Scientist: The site on this target, a TusA family sulfurtransferase from Alphaproteobacteria, is mostly helical and mixes hydrophobic side chains with acids and bases. A nanobody has to cover the greasy parts without stranding the charges beside them.

The target is: METLDVRGLKCPLPVLKANKALRGMAPGAELLVLATDPAAEKDFPAFAEETGHGLVSLAKEDEVLRVVLRRREG

The starting nanobody is: QVQLQESGGGLVQPGSSLRLSCAASGFDLSKMSLHWVRQAPGKGPEWVSSISAIRGITNYATSVKGRFSISRDNPSKTLYLQMNSLRPEDSAVYYCAALGFRKEDGDYSVLFYRGQGTQVTVSS

Modelled complex:
Amino acid sequence: METLDVRGLKCPLPVLKANKALRGMAPGAELLVLATDPAAEKDFPAFAEETGHGLVSLAKEDEVLRVVLRRREG
Amino acid sequence: QVQLQESGGGLVQPGSSLRLSCAASGFDLSKMSLHWVRQAPGKGPEWVSSISAIRGITNYATSVKGRFSISRDNPSKTLYLQMNSLRPEDSAVYYCAALGFRKEDGDYSVLFYRGQGTQVTVSS
Repeated sequence: METLDVRGLKCPLPVLKANKALRGMAPGAELLVLATDPAAEKDFPAFAEETGHGLVSLAKEDEVLRVVLRRREG
Repeated sequence: QVQLQESGGGLVQPGSSLRLSCAASGFDLSKMSLHWVRQAPGKGPEWVSSISAIRGITNYATSVKGRFSISRDNPSKTLYLQMNSLRPEDSAVYYCAALGFRKEDGDYSVLFYRGQGTQVTVSS
């Protein structure tokens, strides 16, 4: 599973970089995103919904948001 | 010419209210999630509130929950922040921002716009 570390980055950079990373991945592949921006907790569900990528999991541990996204089939 | 322009800031006493406005031009605000972010002198940007595009779901930072209210008026292309029970620690430059996604050639681009900011100063 590919990992994208965007801790310390602020909106829109976490979703912008996640979008770029997912473009380079095969359909169905999963991306782990690490973020600390409080906005990311709401931005990633919105991103997945709007783009069709799967939101596999979203959890926060020790002030770090861990998002697992699945590259959409299209 | 995409622009966001904040207004409504000022100098007020603790306990006062202010209503900030953010006027959009050159893009379709209705399809974007909208945010307020503030920055106090010597500090990094602090996310304050957001309102989603599709369902109008509002979210607030713990520090402002119960005192601030975000709303949007899509026909007038305007975002609002009602700030009640203001405290000195709310003093900052307040920015509005818009985040959206546009489909191009079978894939998505991220759209992001931010205004110039409006100063809010809460002091006795």

Colleague: Every structure and outcome here is computed, by predicting the complex and scoring its interface, and none is measured. Residues are numbered sequentially along each chain, without an antibody numbering scheme.

Scientist: What does the binder change p.Tyr108Glu do in CDR3?

Colleague: Predicted affinity is far lower than for the starting design. Binder Tyr108 lies against target Glu50, Thr51 and Arg72, and its hydroxyl hydrogen-bonds to the Glu50 backbone, while its own backbone bonds to target Asn19 and Arg23. The mutant cannot be placed reliably on the target. Glutamate presumably gives up the ring's packing and brings a negative charge near Glu50.

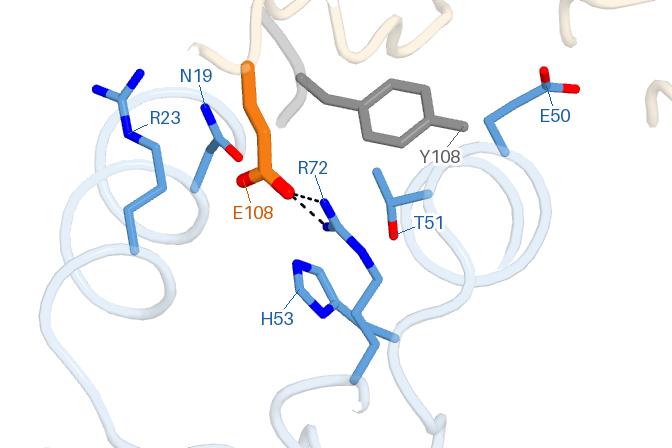
The change p.Tyr108Glu, with the old side chain gray, the new one orange, and target residues including Asn19, Arg23, Glu50, Thr51 and Arg72 blue. Throughout, dashed lines are the polar contacts of just the one model drawn; the text counts only contacts that most of the models share.

Scientist: And p.Gly106Tyr/p.Tyr108His, both in that loop?

Colleague: This mutant is a much poorer predicted binder. In the start, binder Gly106 makes a backbone hydrogen bond to target Arg72, but the mutant has no dependable structure to compare. Histidine may be too short to replace the tyrosine hydroxyl, or losing glycine may strain the loop. The two effects cannot be separated.

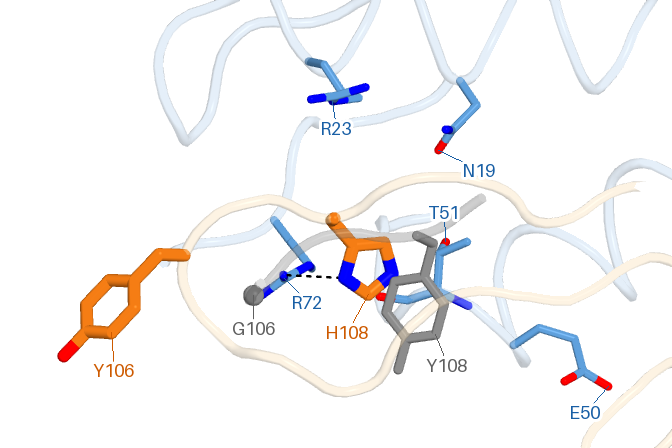
The changes p.Gly106Tyr/p.Tyr108His beside target Asn19, Arg23, Glu50, Thr51 and Arg72.

Scientist: How does p.Tyr108Asp fare?

Colleague: It is far inferior by the score, and its position on the target is uncertain. Aspartate probably cannot span the space that tyrosine fills along target Glu50, Thr51 and Arg72, and its carboxylate has no hydrogen to donate to the Glu50 backbone.

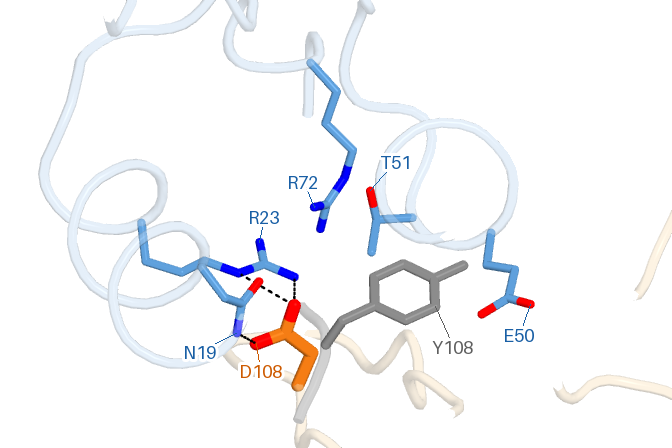
The change p.Tyr108Asp with target Asn19, Arg23, Glu50, Thr51 and Arg72.

Scientist: Elsewhere in CDR3, what about p.Phe101Lys?

Colleague: By the model, it is much less likely to bind. Binder Phe101 rests on target Phe47, Glu50 and Thr51, and with lysine no credible complex emerges. A flat, nonpolar ring seems to suit that helical surface, whereas lysine is flexible and its charge is costly to bury, even with a glutamate nearby.

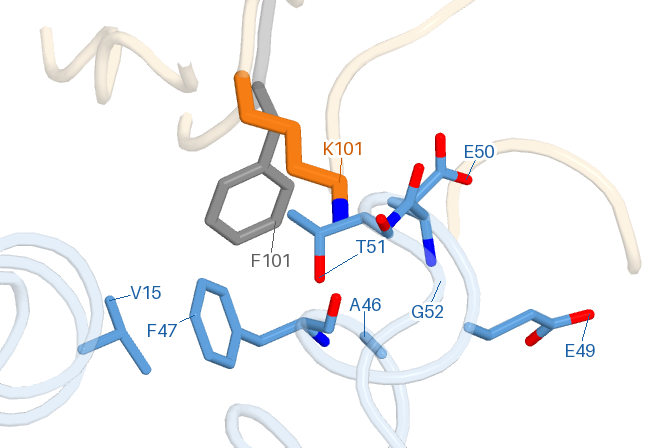
The change p.Phe101Lys, laid onto the earlier design's pose, near target Val15, Phe47, Glu50 and Thr51.

Scientist: What happens with p.Arg55His/p.Tyr108Glu, which spans CDR2 and CDR3?

Colleague: The modelled interface deteriorates sharply. Binder Arg55 only grazes target Glu49 in the start, and the mutant's contacts cannot be read with confidence. Glutamate at 108 is already very damaging alone, so this says little about histidine at 55.

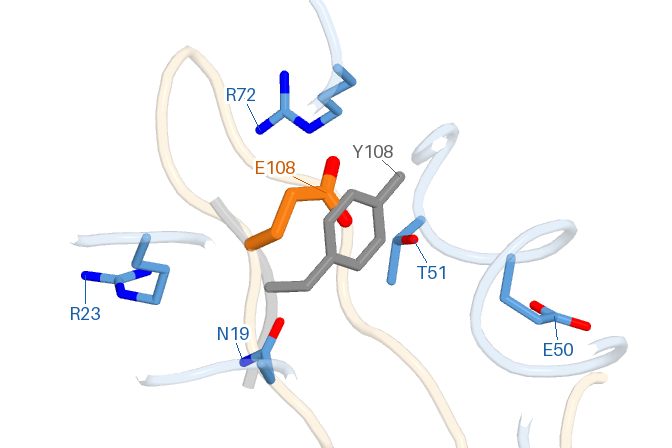
The p.Tyr108Glu change of this pair, with target Asn19, Arg23, Glu50, Thr51 and Arg72.

Scientist: And p.Val110Ile, in CDR3?

Colleague: Predicted affinity is much lower. Binder Val110 nestles against target Val15, Leu16 and Asn19, while the isoleucine mutant finds no convincing placement. Both residues are hydrophobic and branch next to the backbone, so I infer that the spot has little room for an extra carbon.

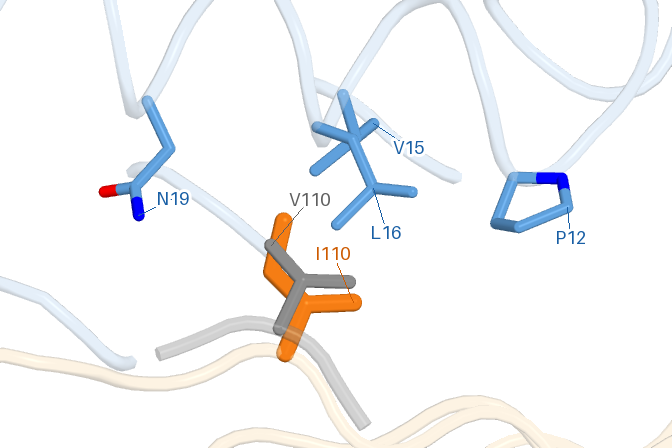
The change p.Val110Ile beside target Pro12, Val15, Leu16 and Asn19.

Scientist: What does p.Asp107Tyr do in the same loop?

Colleague: The score is about level, so the start remains the running best. Binder Asp107 leans on target Arg23 and forms a salt bridge with Arg72. Tyrosine keeps the Arg23 contact but loses the bridge. Binder Tyr108 also loses its backbone bond to Arg23, and binder Val110 its contact with target Val15. The contacts do not explain why these losses cost so little, though a ring lying against arginine might compensate.

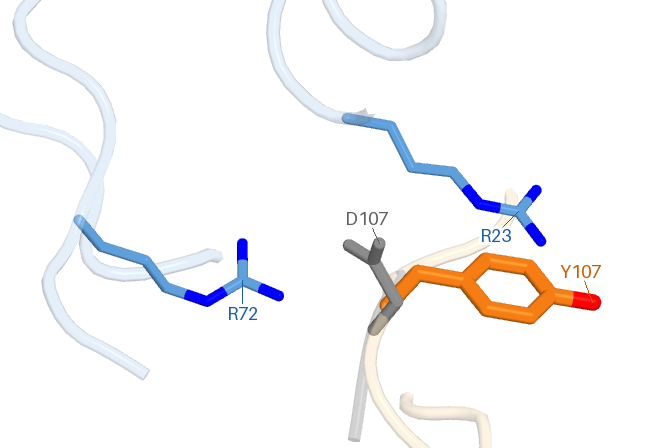
The change p.Asp107Tyr with target Arg23 and Arg72.

Scientist: How about p.Tyr108Met?

Colleague: It is a far poorer predicted binder, with no trustworthy arrangement on the target. Methionine is uncharged and fairly large, so added charge cannot be the whole problem at this position. It lacks both the ring and the hydroxyl that reaches the backbone of target Glu50, and either could matter.

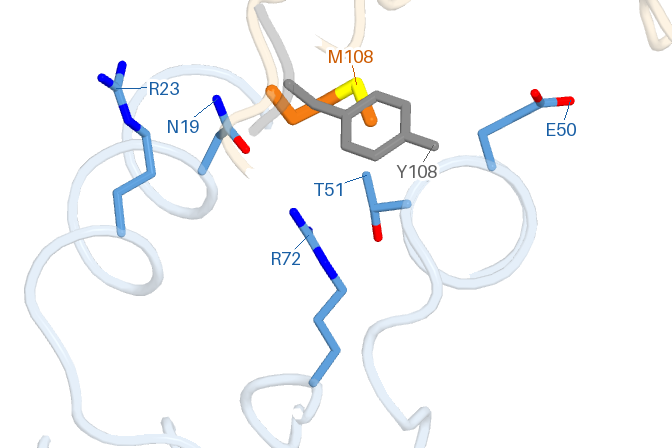
The change p.Tyr108Met among target Asn19, Arg23, Glu50, Thr51 and Arg72.

Scientist: And p.Ile54Lys/p.Gly106Arg, in CDR2 and CDR3?

Colleague: Predicted affinity is higher, and this mutant becomes the running best. Binder Ile54 only brushes target Glu49 and Glu50, and Lys54 makes no persistent contact. Binder Arg106 keeps the backbone bond that glycine makes to target Arg72. The contacts therefore do not explain the gain. Lysine may be attracted to the glutamates from a distance, but neither change can be credited alone.

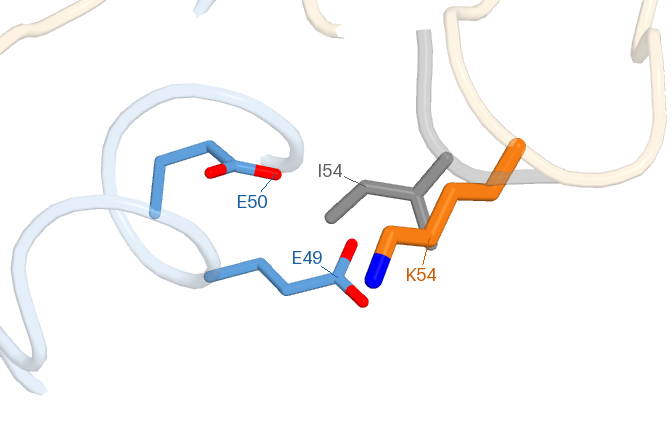
The p.Ile54Lys change of this pair, with target Glu49 and Glu50.

Scientist: With those carried forward, what does p.Phe101His/p.Phe112Ile do in CDR3?

Colleague: That mutant is far inferior by the score. In the running best, binder Phe101 touches target Val15, Phe47, Glu50 and Thr51, while binder Phe112 covers target Cys11 and Pro12. The mutant yields no reliable complex. One ring becomes more polar and the other gives way to a smaller, branched group, and either might spoil the hydrophobic fit.

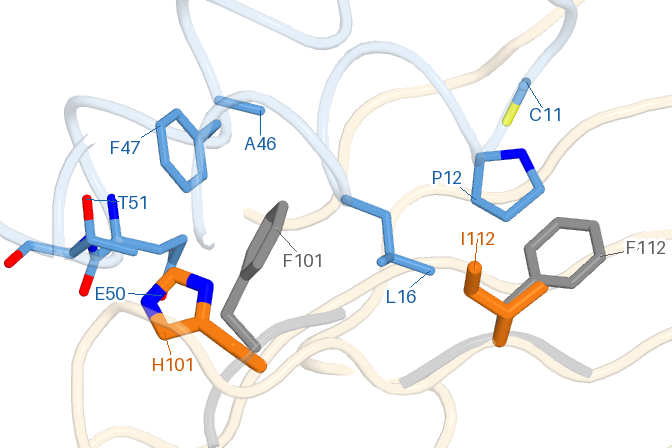
The changes p.Phe101His/p.Phe112Ile, laid onto the earlier design's pose, near target Cys11, Pro12, Phe47, Glu50 and Thr51.

Scientist: What about p.Ser52Thr, in CDR2?

Colleague: The modelled interface improves, and Thr52 joins the running best. Serine has no lasting contact with the target, whereas threonine just reaches target Lys42. The added methyl group may meet the lysine's hydrocarbon stem or steady the binder's loop, though so light a touch is only a partial explanation.

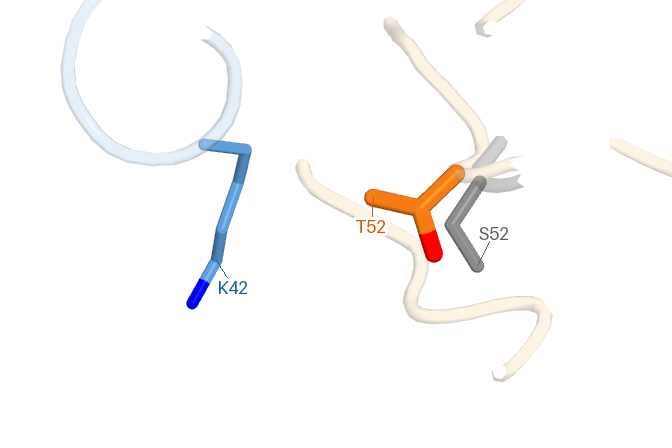
The change p.Ser52Thr beside target Lys42.

Scientist: How does the CDR3 pair p.Leu99Asn/p.Phe101Met compare?

Colleague: The model makes it much less likely to bind. Binder Leu99 sits against target Val15 and Asp43, and Phe101 shares the Val15 contact, so together they appear to form a nonpolar patch. The mutant's placement is unresolved. A polar amide at 99 or a flexible chain at 101 could break up that patch.

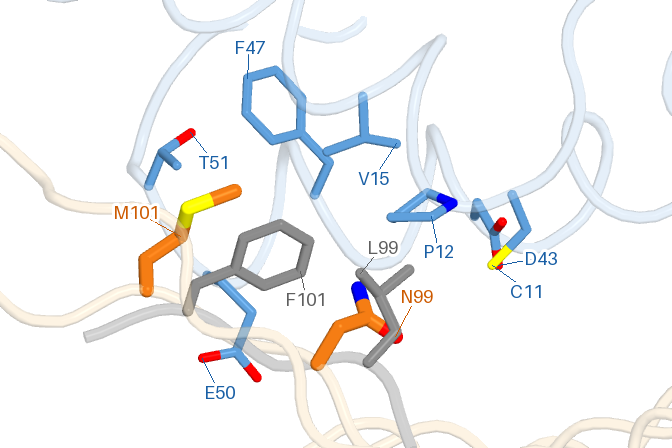
The changes p.Leu99Asn/p.Phe101Met with target residues including Val15, Asp43, Phe47, Glu50 and Thr51.

Scientist: And p.Val110Thr?

Colleague: Predicted affinity falls far below that of the running best. Binder Val110 here contacts target Leu16 and Asn19, and the threonine mutant has no well-defined position. Threonine has nearly valine's shape but swaps a methyl for a hydroxyl. Taken with the isoleucine result, this suggests that both size and nonpolar character matter.

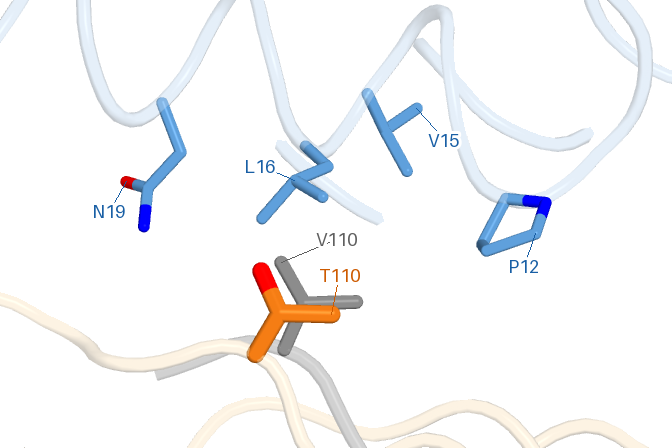
The change p.Val110Thr near target Pro12, Val15, Leu16 and Asn19.

Scientist: What comes of p.Phe112Asp?

Colleague: The modelled interface deteriorates severely, leaving no contacts that can be trusted. Binder Phe112 lies over target Cys11 and Pro12, and aromatic rings often stack well on proline. A short, charged aspartate would probably leave that surface uncovered.

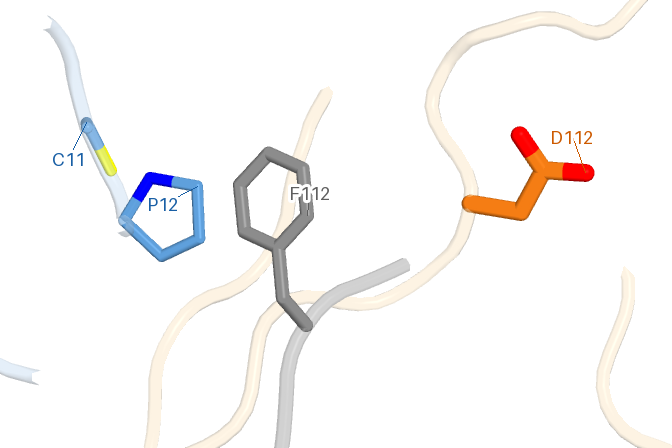
The change p.Phe112Asp, laid onto the earlier design's pose, with target Cys11 and Pro12.

Scientist: In CDR1, what does p.Ser33Ile do?

Colleague: It gives a better predicted binder, which becomes the running best. Serine scarcely reaches target Ala46, while isoleucine fits against Lys42, Asp43 and Ala46, apparently filling a gap beside the helix. Elsewhere, binder His35 now meets target Ala39, binder Thr52 settles against target Lys42, and binder Lys54 gains a salt bridge with target Glu49. Binder Phe101 loses its contact with target Thr51, so the interface seems to shift a little.

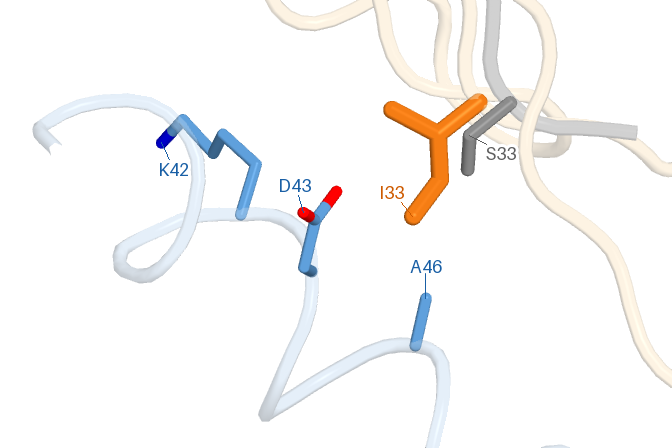
The change p.Ser33Ile beside target Lys42, Asp43 and Ala46.

Scientist: On that background, how does p.Asp107Ser/p.Phe112Leu do?

Colleague: By the score it is far inferior, and no reliable binding geometry appears. Serine cannot make the salt bridge from binder Asp107 to target Arg72, and leucine offers target Cys11 and Pro12 no flat ring. Since p.Asp107Tyr loses the bridge at little cost, I suspect position 112, but neither change is tested alone.

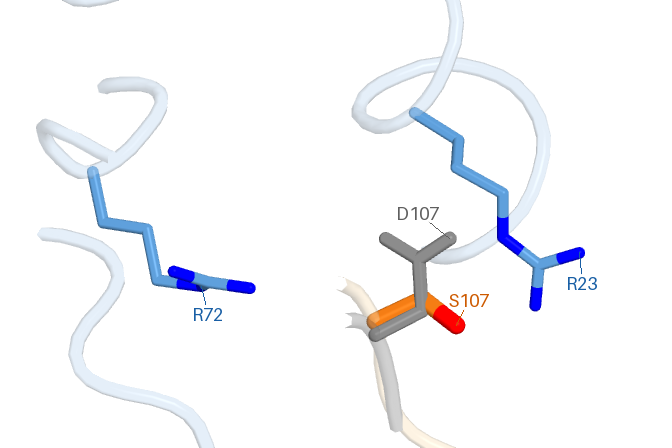
The p.Asp107Ser change of this pair, with target Arg23 and Arg72.

Scientist: What about p.Phe112Arg?

Colleague: This mutant is much less likely to bind, by the model, and cannot be positioned with confidence. Arginine has bulk, but it would put a charge where phenylalanine covers target Cys11 and Pro12, near target Lys10. Because aspartate also fares badly, losing the nonpolar ring is a likelier cause than the sign of the charge.

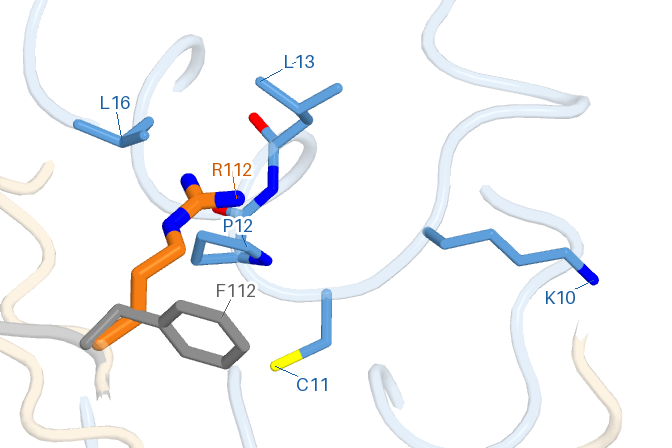
The change p.Phe112Arg, laid onto the earlier design's pose, near target Lys10, Cys11, Pro12, Leu13 and Leu16.

Scientist: And p.Tyr108Thr?

Colleague: Predicted affinity is lower, so tyrosine stays. Threonine keeps the backbone bond to target Asn19 and the contact with Thr51, and it hydrogen-bonds to Arg72. It loses tyrosine's packing against Glu50 and Arg72 and the bond to the Glu50 backbone. Binder Leu99 gains contact with target Val15, but binder Lys54 loses its packing with target Glu49 and its salt bridge to Glu50, and binder Arg106 loses its backbone bond to Arg72. The short side chain seems to replace only part of what tyrosine does. The drop is milder than for the other changes at 108, though the background differs too.

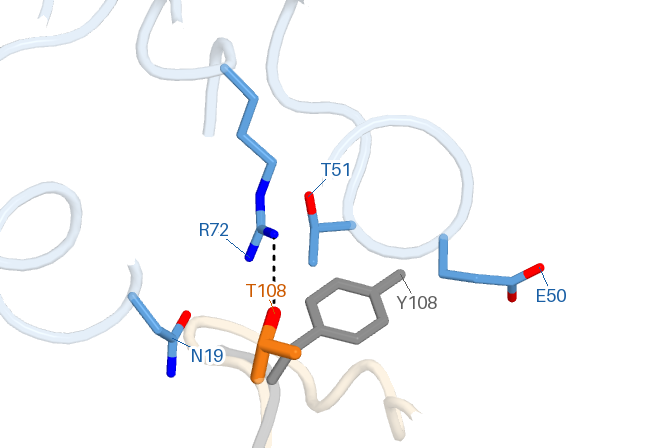
The change p.Tyr108Thr with target Asn19, Glu50, Thr51 and Arg72.

Scientist: Which design ranks highest overall?

Colleague: The one carrying p.Ser33Ile/p.Ser52Thr/p.Ile54Lys/p.Gly106Arg. It is a far better predicted binder than the start, and its interface is modelled with confidence.

Its sequence is: QVQLQESGGGLVQPGSSLRLSCAASGFDLSKMILHWVRQAPGKGPEWVSSITAKRGITNYATSVKGRFSISRDNPSKTLYLQMNSLRPEDSAVYYCAALGFRKEDRDYSVLFYRGQGTQVTVSS

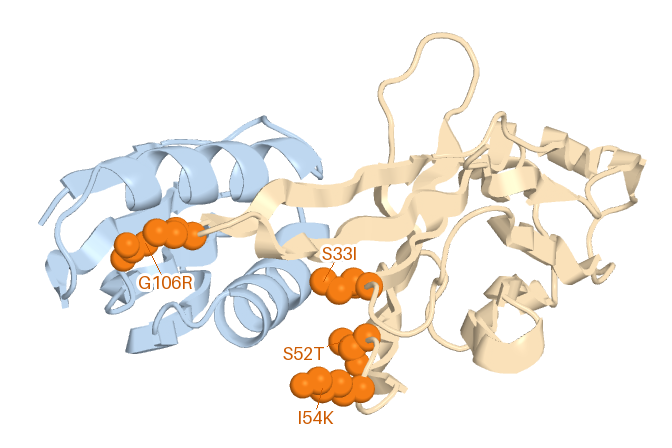
The whole final complex, with the target pale blue, the binder pale orange and the side chains that differ from the start as orange spheres.

Scientist: So what does this target want from a binder?

Colleague: The predictions favor a CDR3 with aromatic and closely fitted nonpolar side chains. Binder Phe101 lies on target Val15, Ala46, Phe47 and Glu50, and binder Phe112 on target Cys11 and Pro12. Binder Tyr108 combines ring packing with a hydrogen bond to the target Glu50 backbone. A small, nonpolar valine at 110 meets target Leu16. Binder Leu99 adds packing against target Cys11, Pro12 and Asp43, though its contribution is not isolated.

Around that core, they favor isoleucine at 33 and threonine at 52 over serine, both against target Lys42. They also favor binder Lys54 and Arg106 as a pair, with the lysine bridging to target Glu49 and Glu50 and the arginine bonding through its backbone to target Arg72. Binder His35, Trp47 and Asn59 contact the target too, but are never varied. Position 107 accepts aspartate or tyrosine about equally.

The predictions argue against putting a charge at 101, 108 or 112, against giving up tyrosine at 108 even for methionine or threonine, and against making 110 either larger or more polar.